# Mutating a minibinder against Methylobacterium PilZ

The target, the pilus assembly protein PilZ from Methylobacterium or possibly one domain of it: MVFVLGERSAMDTERRRQRRDDAFKTGTLFFAEGRQCADCLVWNLSMFGAMLEVEDDTEVSNSGRFICERLYADRAYRMIWRDGRKLGIEFED

The starting binder, a minibinder of 88 residues: QPEIEAKALEIGNTFYVLVIIDGLAFLFRVKSPEAFRSFKEEDAINLLKDPRIRRRVRKKYERRARRAEKRGSERWAEYLRRKIRLLQ

Predicted starting complex, target first:
């Protein structure tokens, strides 16, 4: 079945909305007493921690400071797990 | 016009300026304590109005985006491309 030009399928519209709703929440990890930092994407964030993604093999210390201005977060962190580019942090402050 | 904010950060003995464009952060290290202490929010916002700084920062992210694409890191590559577009 072919739809006429100017009509959108509900599936296509929903995929576009989902992509907009997945707009990036980004932050920065600071570690080694501030001497090093890394960009990160925030996959989820709670009052107690976050799941983050970093670039490839970026080295990230087990503790430091996490800042995400868009989400009004400025927290001390401890890393509780890492799997490749993905890592979980727990807030300590 | 994109929304631009700036924040000065002292972490340990290291000084940073964080410039935020439409919620995406660009981080600059400030080597001079005197420059850091005298840095106004207007100065931080104006950092990315300098075309030489914009081009240098944009090229850094372009190289990283190409690497992310080559490695199949699709969401990371899209994130970097979005930062690049803000510096066009």
């Amino acid at each position: 079945m072919v739809f006429v030009l100017g009509e959108r399928s509900a599936m296509d519209t929903e995929r576009r909305r989902q992509r907009r709703d997945d707009a990036f929440k980004t932050g920065t990890l600071f570690f080694a007493e501030g001497r090093q930092c890394a960009d990160c994407l925030v996959w989820n964030l709670s009052m107690f921690g976050a799941m983050l993604e970093v670039e490839d093999d970026t080295e990230v210390s087990n503790s430091g400071r996490f800042i995400c201005e868009r989400l009004y977060a400025d927290r001390a962190y401890r890393m509780i797990w890492r799997d490749g580019r993905k890592l979980g942090i727990e807030f300590e402050d | 016009q994109p929304e631009i904010e700036a924040k000065a950060l002292e972490i340990g003995n290291t000084f940073y300026v964080l410039v935020i464009i439409d919620g995406l952060a660009f981080l600059f290290r400030v080597k001079s304590p005197e420059a850091f202490r005298s840095f106004k929010e207007e100065d931080a916002i104006n950092l990315l109005k300098d075309p030489r700084i914009r081009r240098r920062v944009r090229k850094k992210y372009e190289r990283r985006a190409r690497r992310a694409e080559k490695r199949g890191s699709e969401r990371w590559a899209e994130y970097l491309r979005r930062k690049i577009r803000l510096l066009q």

The site lay along the target's strands and adjoining loops. The binder's sheet covered target F30, C37 and I67, while its fourth helix rested against target F24, L41 and W43. Acidic target residues, including D39, E55 and E69, lay beside these nonpolar patches.

All structures and binding effects described here were computed, not measured in a laboratory. Each mutant was compared with the parent sequence, the best design up to that point. Mutations always refer to the binder.

## L9F+Y61F+R75Q

Within the binder, L9F+Y61F+R75Q decreased the predicted affinity for the target. In the first strand, F9 added target F30 to the leucine's contact with target I67, while F61 gave up a marginal contact. In the fourth helix, R75 had lain across target F24, L41 and W43, but the shorter Q75 reached only W43. The binder also moved, breaking the hydrogen bond from its Y79 to target D39. Weaker helix contacts may have outweighed the gain in the sheet.

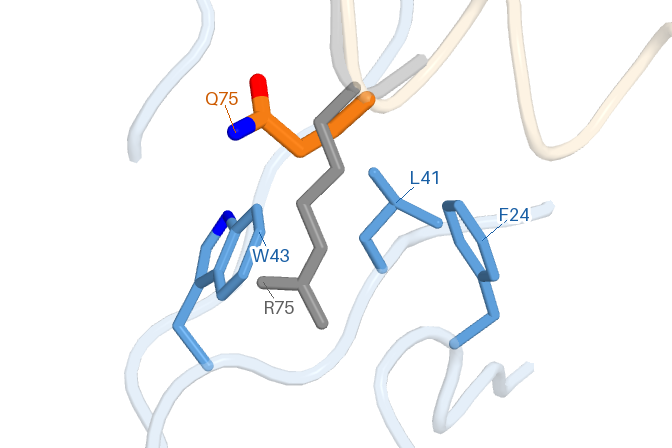
R75Q beside target F24, L41 and W43, with the old binder laid onto the new pose, the old side chain gray, the new one orange and target residues blue. In every panel, a dashed line is a polar contact in that particular model; the text counts only contacts that most of the models share.

## E5K+S73R

With E5K+S73R, the modelled association with the target seemed to improve. In the first strand, K5 formed a salt bridge with target E69, where the glutamate had made no lasting contact. The loop residue R73 traded serine's hydrogen bond to target R85 for a salt bridge with target D56, and binder R71 paired with target D57. Better charge matching plausibly outweighed the repulsion between R73 and target R85. Both mutations were carried into the new parent sequence.

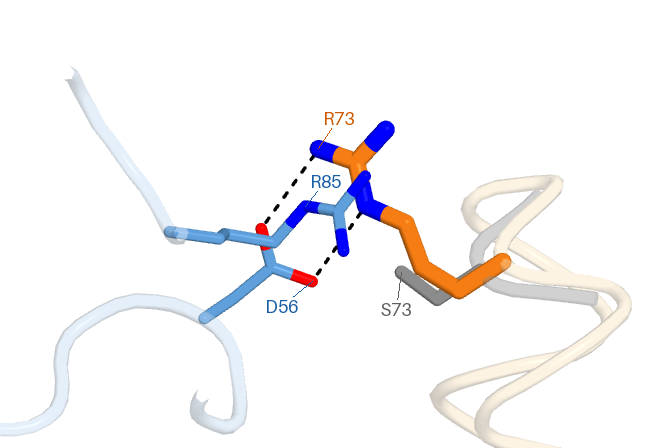
S73R with target D56 and R85.

## I11S+Y79A

With I11S+Y79A in place, the target was predicted to be engaged far worse than by the parent sequence. Binder I11 had covered target F30 and G34, and binder Y79 had touched target F24, T26 and L41 while hydrogen bonding to D39. The mutant could not be placed reliably. Small side chains probably left gaps beneath both sheet and helix.

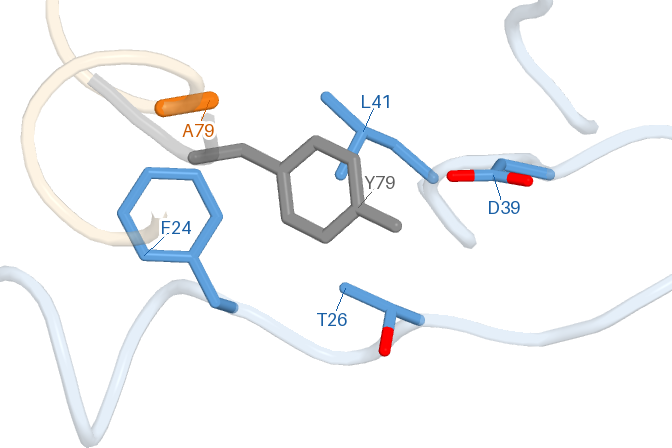
Y79A laid onto the parent's pose, near target F24, T26, D39 and L41.

## T14N+K31L

The predicted outcome for T14N+K31L was a wash, and the parent sequence stood. In the second strand, N14 preserved threonine's hydrogen bond to the backbone of target G34, added another to that of E33 and touched R35. These additions brought no evident benefit. Binder position 31, in a loop, stayed clear of the target.

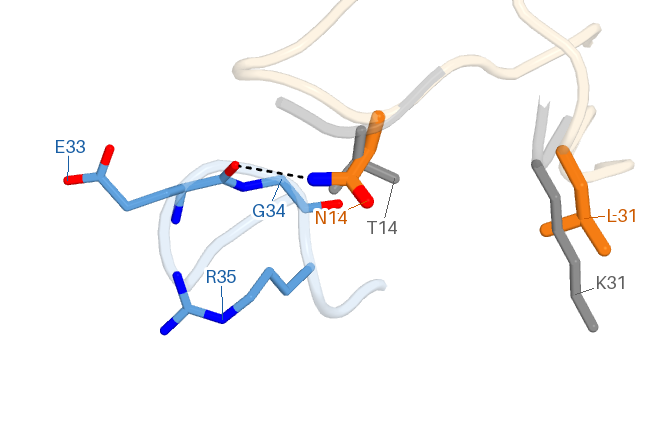
T14N+K31L, with target E33, G34 and R35.

## K7R+R64L+E78I

K7R+R64L+E78I yielded a looser binder in the prediction. R7 kept lysine's salt bridge with target E69 and added target D74, but approached the like charge of target R65. In the third helix, L64 could not replace arginine's salt bridges with target D39 and E55, although binder R67 now paired with E55. I78 touched target F24 as the glutamate had. Either electrostatic change could have contributed.

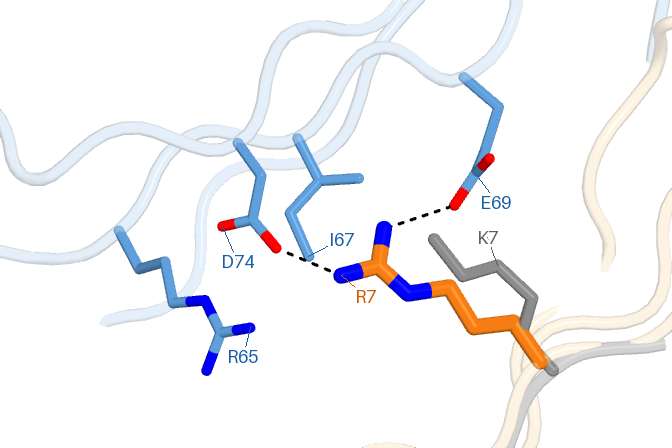
K7R near target R65, I67, E69 and D74, with the old binder laid onto the new pose.

## T14N+Y79H

The computed affinity of T14N+Y79H came out behind that of the parent sequence. N14 made the same contacts as in the earlier, neutral mutant, which pointed to position 79. The smaller H79 retained target T26 and L41 but lost F24 and the hydrogen bond to D39. Binder R64 also let go of target D39, so histidine apparently served this acid poorly in this background.

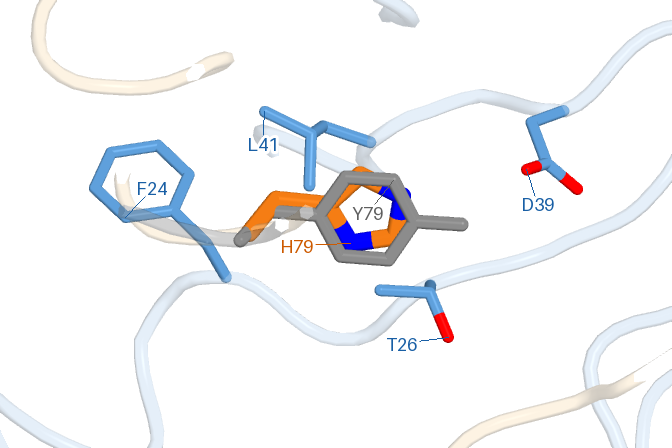
Y79H with target F24, T26, D39 and L41.

## Y16W+Y79H

The Y16W+Y79H change greatly decreased the predicted affinity, and no dependable complex emerged. In the second strand, Y16 had rested against target F30 and hydrogen bonded to the backbone of G34. The bulkier tryptophan may have fitted badly among these particular neighbours, while H79 again replaced a well-connected tyrosine in the helix.

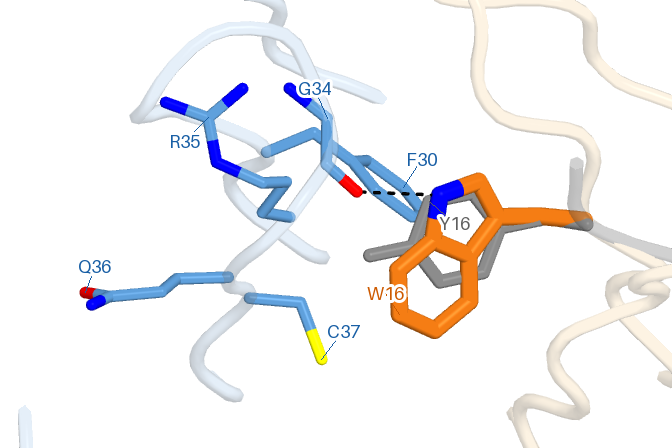
Y16W near target F30, G34, R35, Q36 and C37.

## W76R+E78K+R82Q

With W76R+E78K+R82Q, the modelled association deteriorated sharply, leaving the binder's position uncertain. Binder W76 had spread over target D39, C40, L41, E53, V54 and E55, whereas binder E78 and R82 had touched only target F24. A flexible arginine cannot reproduce a broad, flat indole ring, making W76R the likeliest cause, though it was not tested alone.

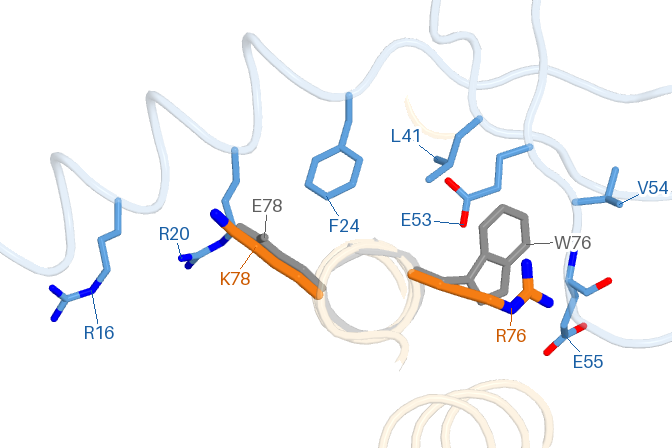
W76R+E78K laid onto the parent's pose, with target residues including F24, L41, E53, V54 and E55.

## R64V+E78K+R82I

Carrying R64V+E78K+R82I, the binder was predicted to engage the target far worse than the parent sequence did. K78 and I82 maintained contact with target F24. V64, however, only grazed target E55 and could form no salt bridge, and binder R71 parted from target D57. Binder R67 took up target E55, apparently without making good the lost charge pairing.

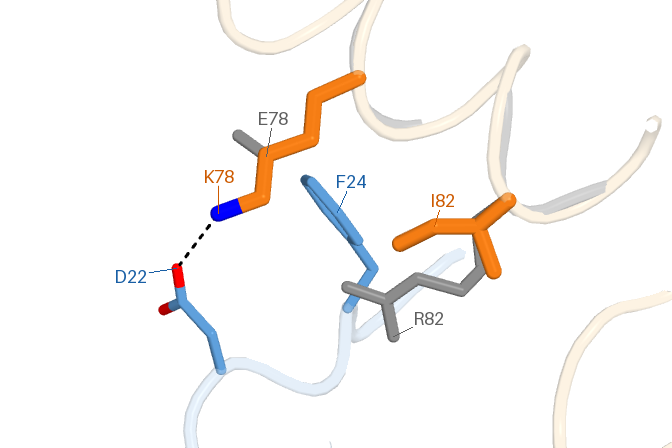
R82I+E78K near target D22 and F24, with the old binder laid onto the new pose.

## E10S+E78I

Against the parent sequence, the computed result for E10S+E78I was a draw. Serine, like glutamate, merely brushed target R65, and I78 again lay against target F24. This tolerance suggested that the earlier decline with K7R+R64L+E78I arose at binder position 7 or 64.

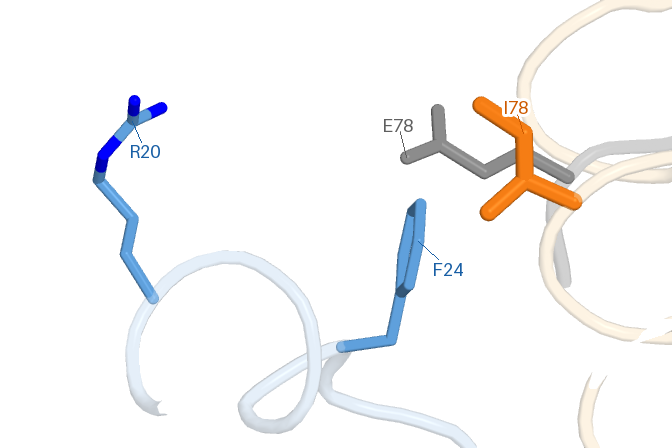
E78I with target R20 and F24.

## R64I+E78D

R64I+E78D gave a binder predicted to be much looser. D78 kept the contact with target F24, but I64 forfeited the salt bridges with target D39 and E55, and binder R67 again stepped in at E55. Leucine, valine and isoleucine at position 64 had now each accompanied a decline, suggesting that nonpolar side chains suited this acidic patch poorly.

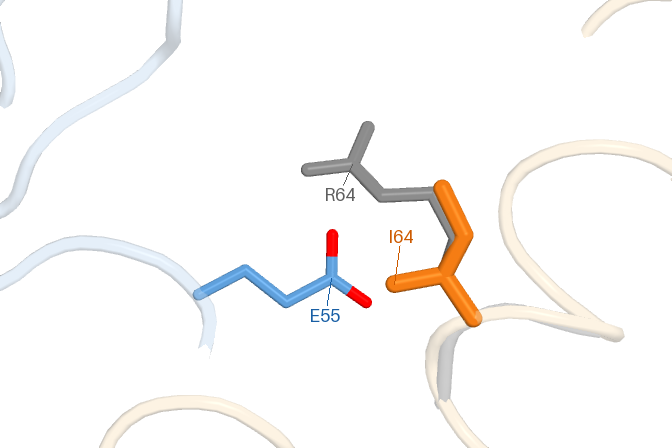
R64I beside target E55, with the old binder laid onto the new pose.

## K7Y+Y16N+R75Y

In predicted affinity, K7Y+Y16N+R75Y fell far behind the parent sequence, with no trustworthy binding arrangement. The mutations removed the charge that paired with target E69, the ring that covered target F30, and the long basic side chain over target F24 and L41. With several regions disturbed together, no single cause could be assigned.

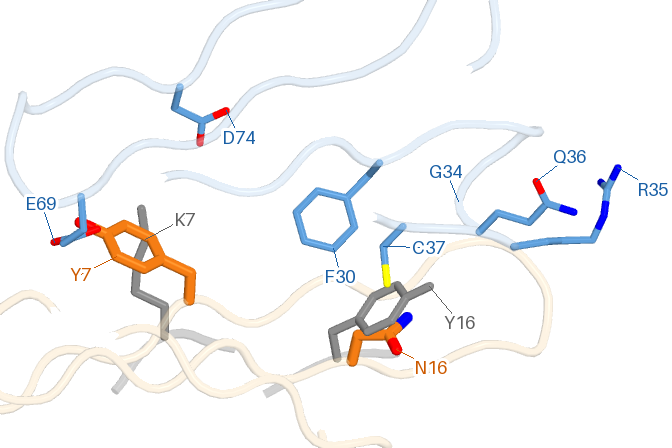
K7Y+Y16N laid onto the parent's pose, with target residues including F30, G34, C37, E69 and D74.

## S38K+Y61L

Within the binder, S38K+Y61L lowered the predicted affinity considerably. Position 38, in the first helix, had no regular target contact before or after, and Y61, in the third, had only skimmed target D39. Yet the binder moved, separating its K7 from target E69 and its R71 from target D57. The mutated residues' own contacts did not explain the result.

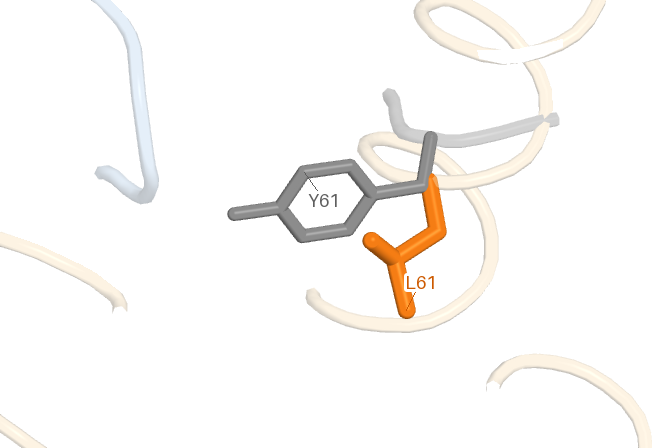
Y61L, with the old binder laid onto the new pose and no target residue close enough to draw.

## R29Y+R64H

With R29Y+R64H, the computed association seemed to weaken. In the third strand, Y29 lost arginine's hydrogen bond to the backbone of target R35. H64 hydrogen bonded to target E55 but formed no salt bridge there or with D39. Histidine, usually uncharged, was probably an incomplete substitute for arginine.

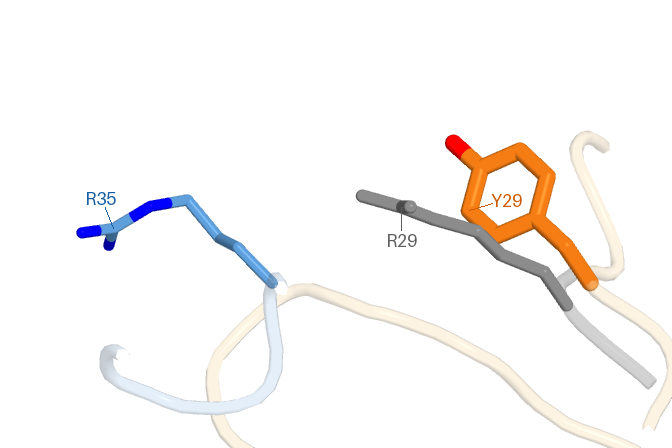
R29Y with target R35.

## N13D+T14R+R75K

With N13D+T14R+R75K in place, the target was predicted to be engaged about as well as by the parent sequence, which was retained. D13 remained at the fringe of target E33. R14 lay against target R35 and lacked threonine's hydrogen bond to target G34. K75 covered target F24 and L41 and also reached W43, suggesting that lysine's long, positively charged chain could do arginine's work.

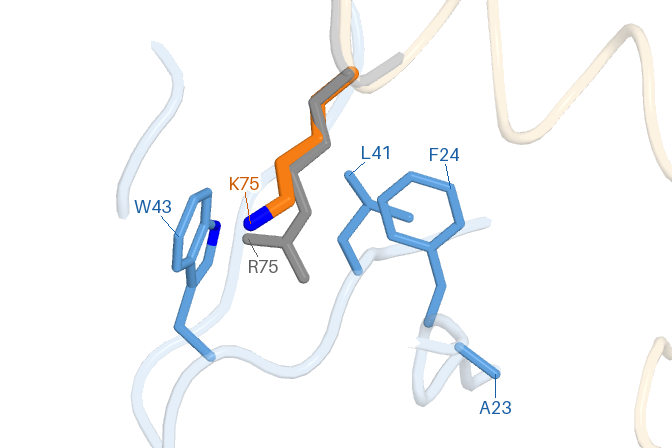
R75K with target A23, F24, L41 and W43.

## L24F+R85L

The modelled outcome for L24F+R85L was neither gain nor loss. In the third strand, binder L24 had scarcely reached target T26, whereas the phenylalanine lay against both target T26 and target F24. Binder position 85 remained outside the interface. The added aromatic contact did not displace the parent sequence.

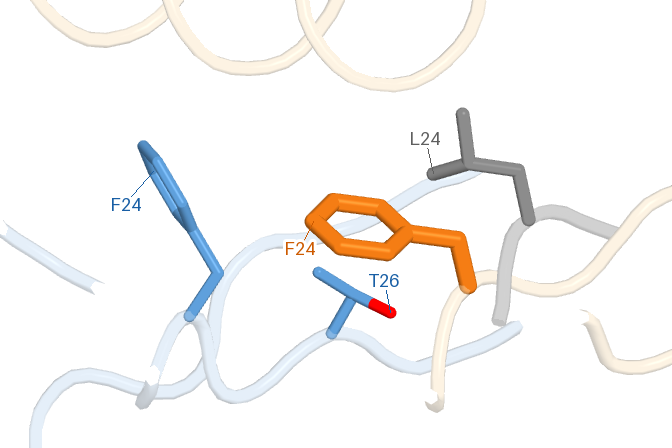
L24F with target F24 and T26.

## Y16W+L27P+Y79H

Y16W+L27P+Y79H yielded a tighter predicted binder and became the parent sequence. In the third strand, P27 kept leucine's contact with target C37 but withdrew from F30. W16 covered both and preserved the hydrogen bond to the backbone of target G34. H79 lost target F24 but this time hydrogen bonded to target D39. Binder K7 moved from target E69 toward I67 and D74, and binder R64 released target D39.

Y16W+Y79H had fared far worse on the same parent, so L27P made the difference in this combination. The compact proline may have made room for tryptophan and allowed the helix to settle differently.

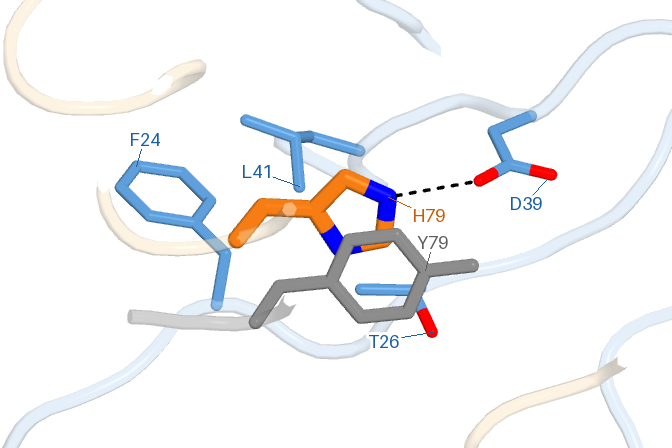
Y79H with target F24, T26, D39 and L41.

## E3L+L18F+R75E

Set against the new parent sequence, E3L+L18F+R75E came out far behind in predicted affinity. Binder position 3 stayed away from the target, and F18 touched target F30 and I67 as leucine had. Binder R75 had formed a salt bridge with target E53 and covered F24, L41 and W43, but E75 retained only W43. A shorter, negative side chain probably suited this place poorly, despite removing a like charge near target R85.

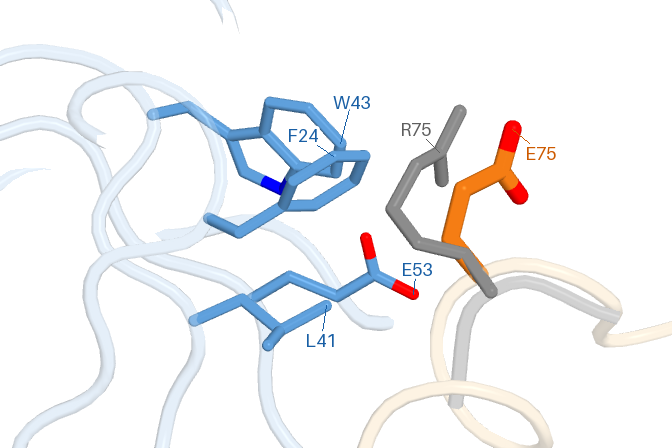
R75E with target F24, L41, W43 and E53.

## E3K+A25V

The E3K+A25V change did not appreciably alter the predicted affinity, and neither mutation was kept. Binder K3 found no target partner, and V25, like alanine, only skirted target T28 and D39. Binder W16 gained contact with target Q36, while binder T14 lost its hydrogen bond to target G34.

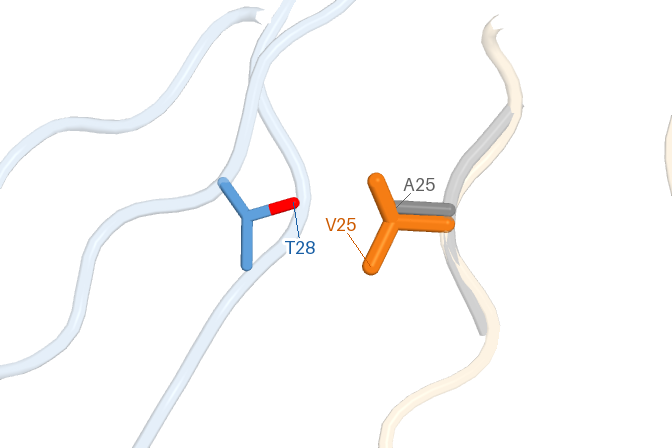
A25V with target T28.

## The resulting design

The best design carried E5K+Y16W+L27P+S73R+Y79H. It was predicted to bind far better than the starting binder, with a confidently modelled interface.

Its sequence: QPEIKAKALEIGNTFWVLVIIDGLAFPFRVKSPEAFRSFKEEDAINLLKDPRIRRRVRKKYERRARRAEKRGRERWAEHLRRKIRLLQ

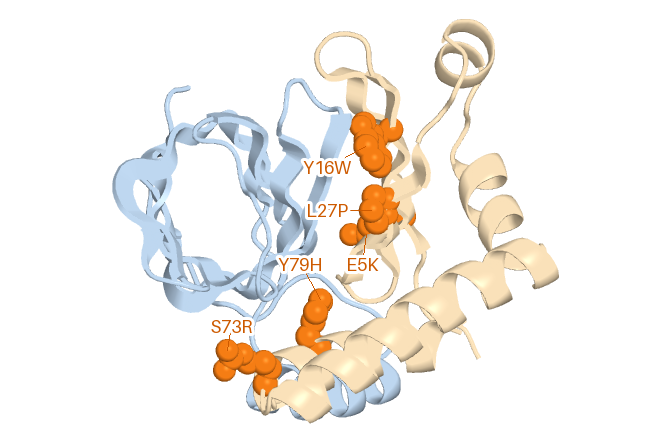
The whole final complex, with the target pale blue, the binder pale orange and the side chains that differ from the start as orange spheres.

## What the predictions favor

The predictions favor a nonpolar sheet over target F30, C37 and I67, supplied by binder L9, I11, W16, L18 and P27. Neighbouring side chains mattered together: W16 and H79 appeared in an improved design only alongside P27.

In the fourth helix, they favor the broad ring of binder W76 over target C40, L41 and V54, and a ring at position 79 that can hydrogen bond to target D39. Position 75 appears to need a long basic side chain, arginine or lysine, across target F24 and L41.

Around these patches, they favor positive charges facing the target's acids: binder K5 at target E69, K7 at D74, R67 at E55, R71 and R73 near D56, and K83 at D39. Every mutant that replaced binder R64 scored as a weaker predicted binder, although that residue made no steady contact in the final model.

The changes to avoid are shrinking binder positions 11 and 79 together, replacing W76, putting an acid at position 75 and placing nonpolar residues at position 64. Most of this evidence came from combined mutations, so it points to likely preferences at each position without establishing them.